# Tuning a nanobody against a Pseudomonadota serine protease

Target, a serine protease from Pseudomonadota: MPEHNTAPKWDVALAALAEDEYGKKQVPLKLNDFRRLATEYRIRFDDIMVTLFELVRHGHWRYLDRDGNPVDLPADTLDKLYVNRRLQEVDLQDFDGGWEPLTRAAAG

Starting nanobody binder, numbered sequentially along its chain: QLQLVESGGGLVQAGGSMRLSCAASRNIEKFFVGWHRQAPGKQRELVAKIIGRKTDYADSVKGRFTISRDNTKNTVYLQMNSLKVEDTAVYYCAAFDFASRQEYWGQGTQVTVSS

All structures and binding outcomes here are computational predictions, not measurements.

Design 1. Binder Arg53 makes a backbone hydrogen bond to target Asp20, and binder Phe98 nestles among target Trp10, Ala13, Leu14, Leu17, Tyr41 and Ile43. Do Arg53→Tyr and Phe98→Met make a better binder? Result: No, a far worse one is predicted, with no reliable binding position. Flexible methionine may fill this hydrophobic patch less well than a ring, though either substitution could be responsible.

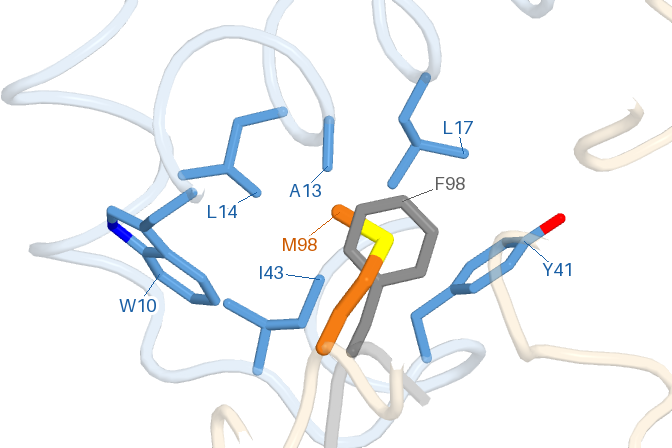
Phe98→Met, with the old side chain gray, the new one orange, and target residues including Trp10, Leu17 and Tyr41 blue. In every panel, a dashed line is a polar contact in that particular model; only those that persist from model to model count as bonds in the text.

Design 2. Binder Asp56 has no lasting contact with the target, while Phe98 occupies the hydrophobic patch. Do Asp56→Leu and Phe98→Ile damage binding? Result: They do; predicted binding suffers greatly, and the nanobody cannot be placed with confidence. Losing the ring is the likelier cause, since branched isoleucine offers less flat surface.

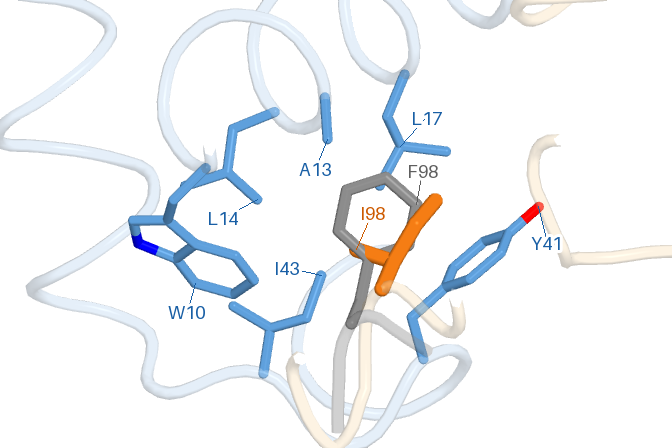
Phe98→Ile among target Trp10, Ala13, Leu14, Leu17, Tyr41 and Ile43.

Design 3. In the binder's CDR1 loop, Glu29 has no steady partner, and Phe32 touches target Pro8, Ala13 and Ala16. Are Glu29→Arg and Phe32→Leu enhancing, neutral or detrimental? Result: Enhancing, by prediction, so this becomes the working design. Leu32 keeps target Pro8 and Ala13, and Arg29 finds no steady partner. The contacts do not explain the gain, though a positive charge may suit this acidic surface.

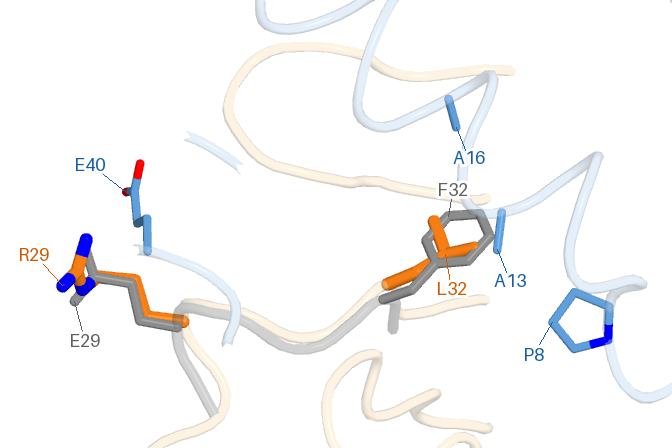
Phe32→Leu and Glu29→Arg with target Pro8, Ala13, Ala16 and Glu40.

Design 4. In the binder's CDR3 loop, Phe98 fills the hydrophobic patch and Ala99 rests against target Arg42. Are Phe98→Glu and Ala99→Glu likely to strengthen binding? Result: No, they are predicted to weaken it severely. No convincing complex forms. Burying a carboxylate among nonpolar side chains probably costs more than any attraction to target Arg42 could repay.

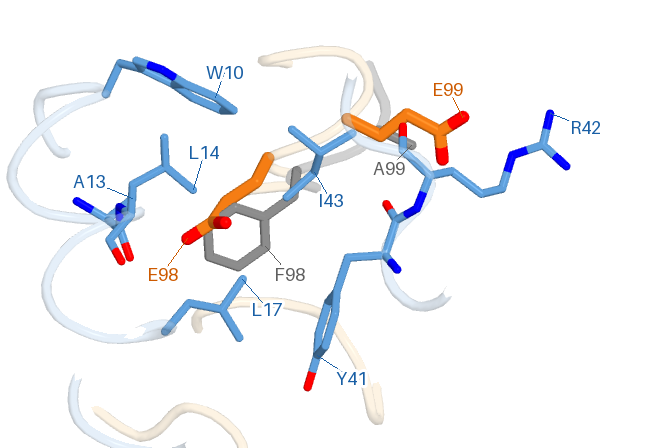
Phe98→Glu and Ala99→Glu with target Trp10, Leu17, Tyr41 and Arg42.

Design 5. Binder Lys30 forms a salt bridge with target Glu40 and touches Tyr41. Binder Phe96 meets target Trp10 and Ala13, while binder Arg101 lies against Trp10 and pairs with target Asp47. Do Lys30→Asn, Phe96→Trp and Arg101→Glu make a better binder? Result: No, a much worse one is predicted, and its placement is uncertain. Glu101 may repel target Asp47, and the bulkier Trp96 may crowd target Trp10, but the effects cannot be separated.

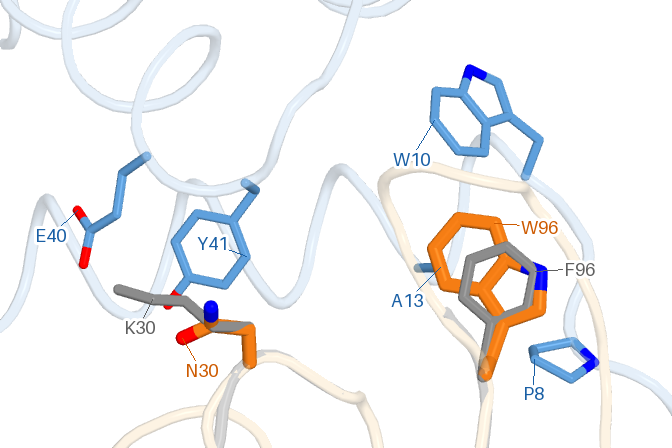
Phe96→Trp and Lys30→Asn with target Trp10, Ala13, Glu40 and Tyr41.

Design 6. Binder Lys30 contacts target Glu40 and Tyr41. In the CDR2 loop, Ile51 touches target Ala16 and Leu17, and Arg53 has its backbone bond to target Asp20. Do Lys30→Ile, Ile51→Val and Arg53→Glu damage binding? Result: They don't; predicted binding improves, and all three join the working design. Ile30 keeps target Tyr41, Val51 keeps both partners, and binder Arg29 takes over the salt bridge to target Glu40. Glu53 retains the backbone bond and reaches target Lys24. Better charge matching may outweigh the contacts lost between binder Leu32 and target Pro8, and between binder Arg44 and target Thr6.

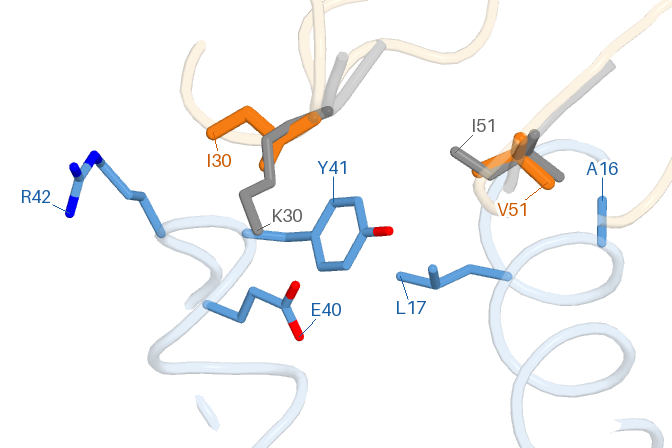
Ile51→Val and Lys30→Ile with target Ala16, Leu17, Glu40 and Tyr41.

Design 7. Binder Ile30 touches target Tyr41, and binder Leu32 touches target Ala13. How would you classify Ile30→Tyr with Leu32→Phe: enhancing, neutral or detrimental? Result: Detrimental to predicted affinity. Tyr30 adds contact with target Glu40, and Phe32 regains target Pro8 and Ala16, but binder Arg29 loses its salt bridge. That charge pair may be worth more than the extra packing.

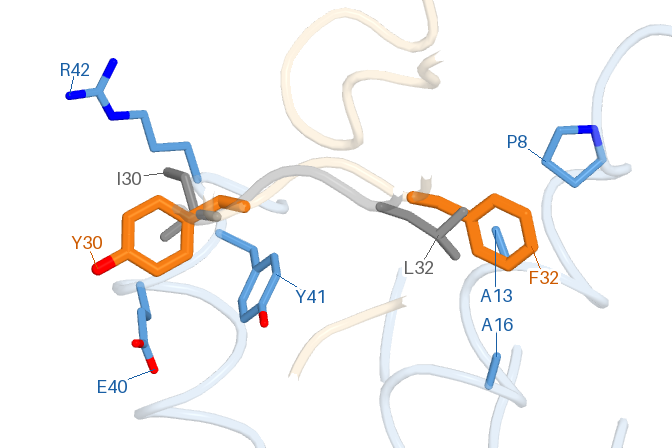
Leu32→Phe and Ile30→Tyr with target Pro8, Ala13, Glu40 and Tyr41.

Design 8. Binder Leu32 meets target Ala13, and binder Gly52 just grazes target Asp20 and Tyr41. Binder Lys54 touches target Ala16, pairs with Glu19 and makes a backbone bond to Asp20. Are Leu32→Met, Gly52→Arg and Lys54→Arg likely to strengthen binding? Result: No, modelled binding is far weaker. Met32 adds target Lys9, Arg54 keeps the lysine's contacts, and Arg52 forms salt bridges with target Asp20 and Glu21. However, Arg52 also approaches the like charge of target Lys24, and the nanobody shifts. Accommodating so large a residue may cost more than the new salt bridges return.

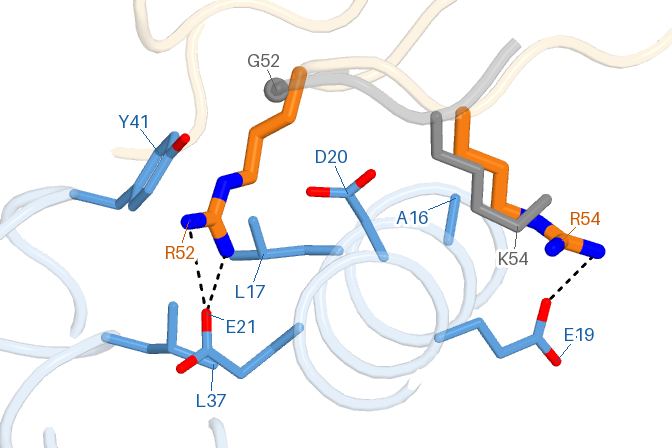
Lys54→Arg and Gly52→Arg with target Glu19, Asp20, Glu21 and Tyr41.

Design 9. Binder Ile30 touches target Tyr41, Phe96 lies against target Trp10 and Ala13, and Ala99 meets target Arg42. Do Ile30→Leu, Phe96→Ile and Ala99→Val make a better binder? Result: No, the prediction is far worse, with no dependable bound arrangement. All three positions stay hydrophobic, which suggests a problem of shape, perhaps the missing ring at 96 or added bulk at 99.

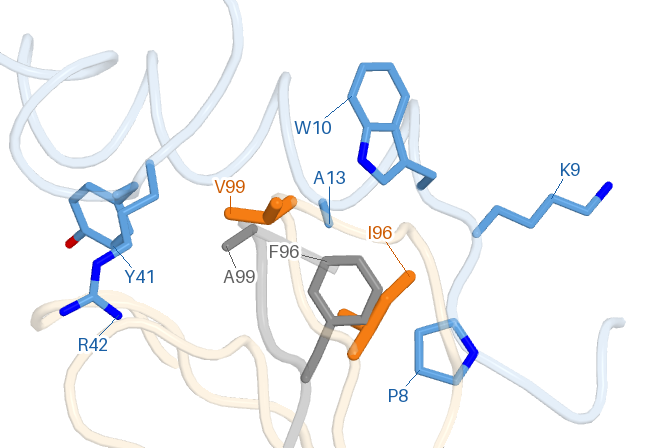
Phe96→Ile and Ala99→Val with target Trp10, Ala13, Tyr41 and Arg42.

Design 10. Binder Val51 sits against target Ala16 and Leu17, Phe96 against target Trp10 and Ala13, and Ala99 against target Arg42. Do Val51→Tyr, Phe96→Leu and Ala99→Gln damage binding? Result: They do; computed binding suffers badly, and no clear docking emerges. Tyrosine may be too large to fit against the target helix, although the two CDR3 substitutions could matter as much.

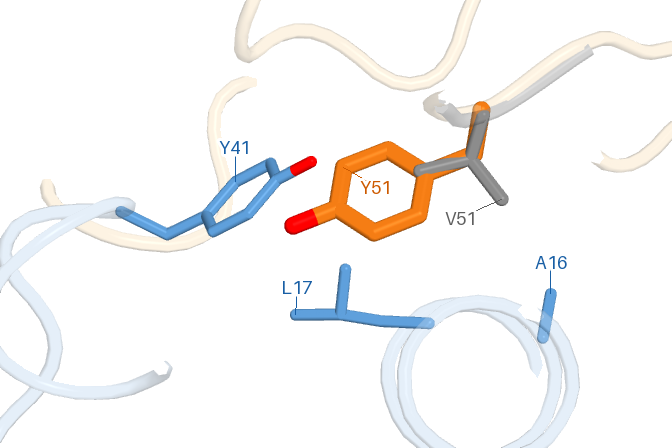
Val51→Tyr beside target Ala16, Leu17 and Tyr41.

Design 11. Binder Gly52 only brushes target Asp20 and Tyr41. Is Gly52→Ile enhancing, neutral or detrimental? Result: Strongly detrimental in the prediction, leaving no trustworthy complex. This substitution acts alone, so position 52 is responsible. Probably there is no room for a branched side chain, or the loop needs a backbone shape that isoleucine resists.

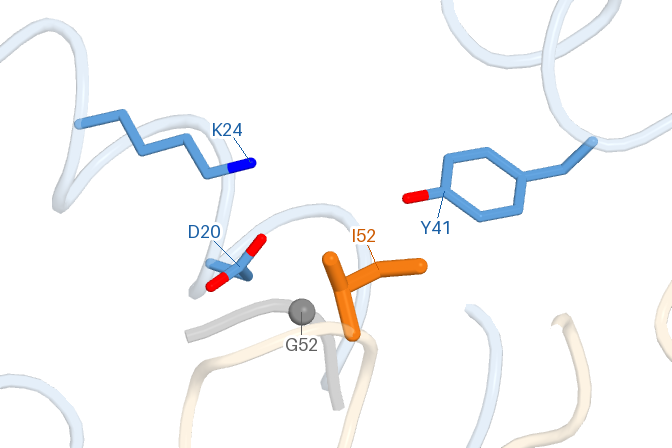
Gly52→Ile beside target Asp20, Lys24 and Tyr41.

Design 12. In the working design, CDR3 residue Glu103 forms a salt bridge with target Lys9. Is Glu103→Tyr likely to strengthen binding? Result: Yes, predicted binding improves, and Tyr103 enters the working design. It lies against target Ala7 and Pro8 and hydrogen bonds to the Pro8 backbone. In the binder's framework, His36 now touches target Ala7, and Leu46 meets target Asn5 with a hydrogen bond between their backbones. Tyrosine offers both a ring and a hydroxyl, and it seems to hold this target loop against the nanobody better than the charge pair does.

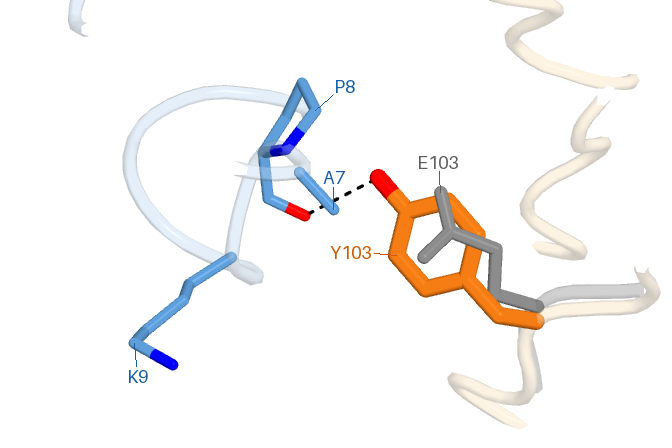
Glu103→Tyr beside target Ala7, Pro8 and Lys9.

Design 13. Binder Leu32 touches target Ala13, Lys54 engages target Ala16, Glu19 and Asp20, and Tyr103 holds target Ala7 and Pro8. Do Leu32→Phe, Lys54→Arg and Tyr103→Glu make a better binder? Result: No, a far worse one is expected. Phe32 adds target Pro8 and Ala16, Arg54 loses target Ala16, and Glu103 keeps only target Ala7. The framework contacts gained in design 12 vanish, so removing the tyrosine probably explains part of the drop.

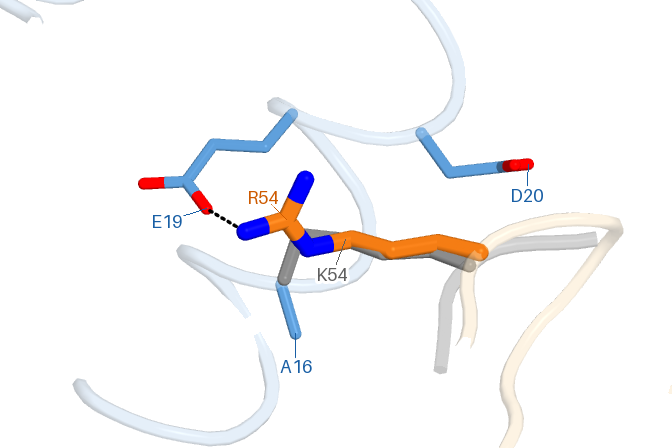
Lys54→Arg beside target Ala16, Glu19 and Asp20.

Design 14. Binder Gly52 lies just within reach of target Asp20 and Tyr41. Does Gly52→Ala damage binding? Result: It doesn't; predicted binding is about the same, and the working design keeps glycine. Ala52 rests against target Asp20. Read alongside design 11, this suggests that the position has room for a methyl group but not for a bulky side chain.

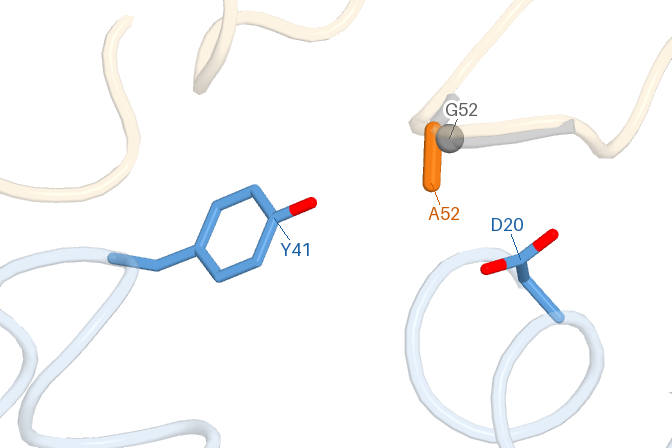
Gly52→Ala beside target Asp20 and Tyr41.

Design 15. Binder Phe98 now contacts target Trp10, Ala13, Leu17, Tyr41 and Ile43. How would you classify Phe98→Leu: enhancing, neutral or detrimental? Result: Detrimental, with a large fall in predicted affinity. Leu98 touches target Ala13, Leu14, Leu17 and Ile43 but misses both aromatic partners, Trp10 and Tyr41. Binder His36 and Leu46 also release target Ala7 and Asn5. Hydrophobicity alone appears insufficient, and the ring is probably needed to span the patch.

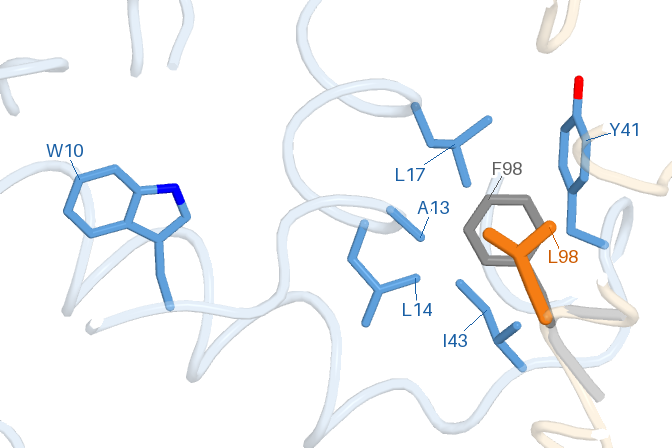
Phe98→Leu among target Trp10, Ala13, Leu14, Leu17, Tyr41 and Ile43.

Design 16. Binder Ile30 touches target Glu40 and Tyr41, Gly52 skims target Asp20 and Tyr41, and Phe98 fills the hydrophobic patch. Are Ile30→Val, Gly52→Arg and Phe98→Glu likely to strengthen binding? Result: No, they are predicted to weaken it sharply, and the binding position is unresolved. Bulk at 52 and a buried charge at 98 are both plausible causes.

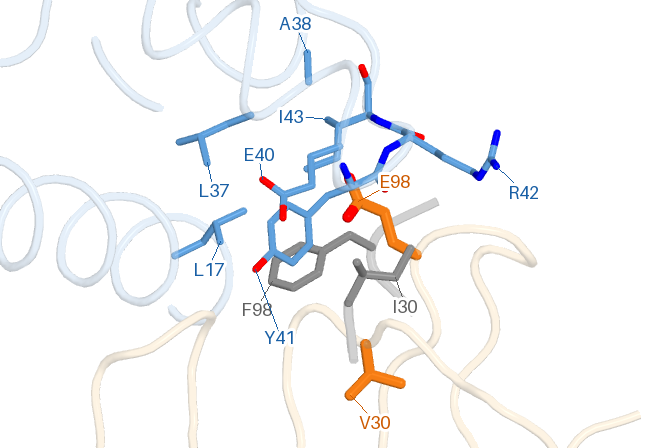
Phe98→Glu and Ile30→Val with target Leu17, Glu40, Tyr41 and Ile43.

Design 17. Binder Leu32 meets target Ala13, Phe98 spans the patch between target Trp10 and Tyr41, and Tyr103 holds target Ala7 and Pro8. Do Leu32→Ile, Phe98→Ile and Tyr103→Asn make a better binder? Result: No, the modelled binder is much worse. Ile32 keeps its partner, while Ile98 gains a backbone hydrogen bond to target Trp10 but loses packing against both aromatics. Asn103 reaches only target Ala7, and the framework contacts from design 12 disappear. Losing the two binder rings is the likely explanation.

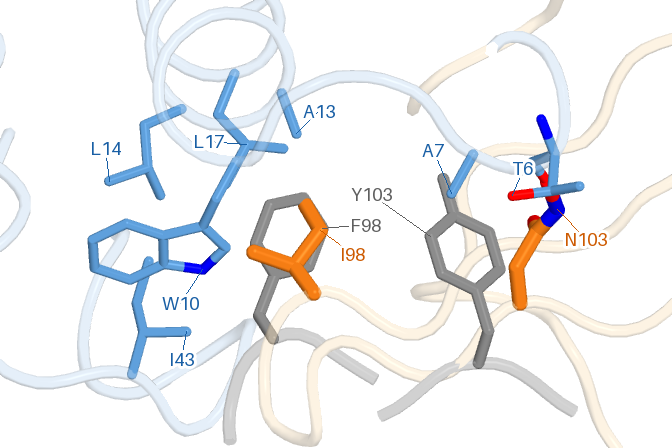
Phe98→Ile and Tyr103→Asn with target Ala7, Trp10, Leu17 and Ile43.

Design 18. Binder Phe98 and Arg101 both touch target Trp10, Arg101 pairs with target Asp47, and binder Tyr103 lies along target Ala7 and Pro8. Do Phe98→Val, Arg101→Trp and Tyr103→Trp damage binding? Result: They do; predicted binding suffers heavily, with no credible complex. Valine probably underfills the patch, and tryptophan supplies neither the charge of Arg101 nor the hydroxyl of Tyr103.

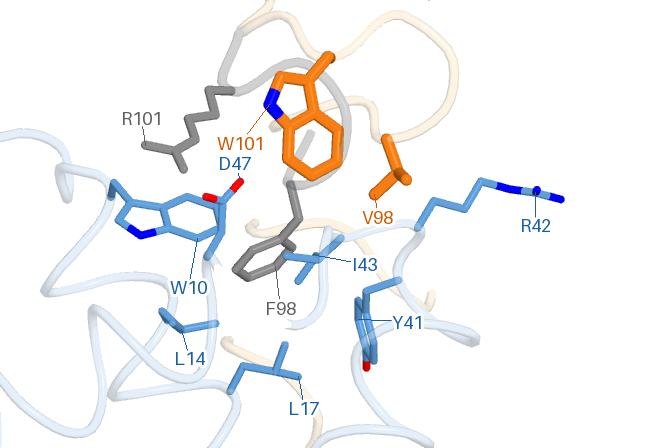
Phe98→Val and Arg101→Trp with target Trp10, Tyr41, Ile43 and Asp47.

The best overall is design 12, which is predicted to bind far better than the starting nanobody, with a confidently modelled interface. It carries Glu29→Arg, Lys30→Ile, Phe32→Leu, Ile51→Val, Arg53→Glu and Glu103→Tyr.

Final sequence: QLQLVESGGGLVQAGGSMRLSCAASRNIRIFLVGWHRQAPGKQRELVAKIVGEKTDYADSVKGRFTISRDNTKNTVYLQMNSLKVEDTAVYYCAAFDFASRQYYWGQGTQVTVSS

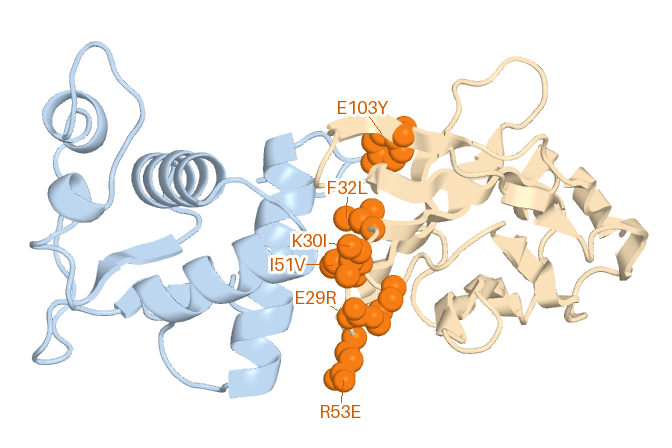
The whole final complex, with the target pale blue, the binder pale orange, and side chains that differ from the start as orange spheres.

Against this target, the predictions favor a binder with an aromatic CDR3. The clearest evidence, from single substitutions, supports Phe98 in the patch between target Trp10 and Tyr41, and Tyr103 along target Ala7 and Pro8. Binder Phe96, a small Ala99 and a positive Arg101 facing target Asp47 also look worth keeping, though each is changed only alongside other positions.

Around that core, the favored design matches charges, with binder Arg29 at target Glu40, binder Lys54 at target Glu19, and binder Glu53 near target Lys24. It places aliphatic side chains at binder positions 30, 32 and 51, whose individual contributions remain unseparated, and needs only glycine or alanine at 52. The predictions argue against bulk at 52, against aliphatic or charged replacements for the ring at 98, and against adding contacts at the price of shifting the nanobody on its target.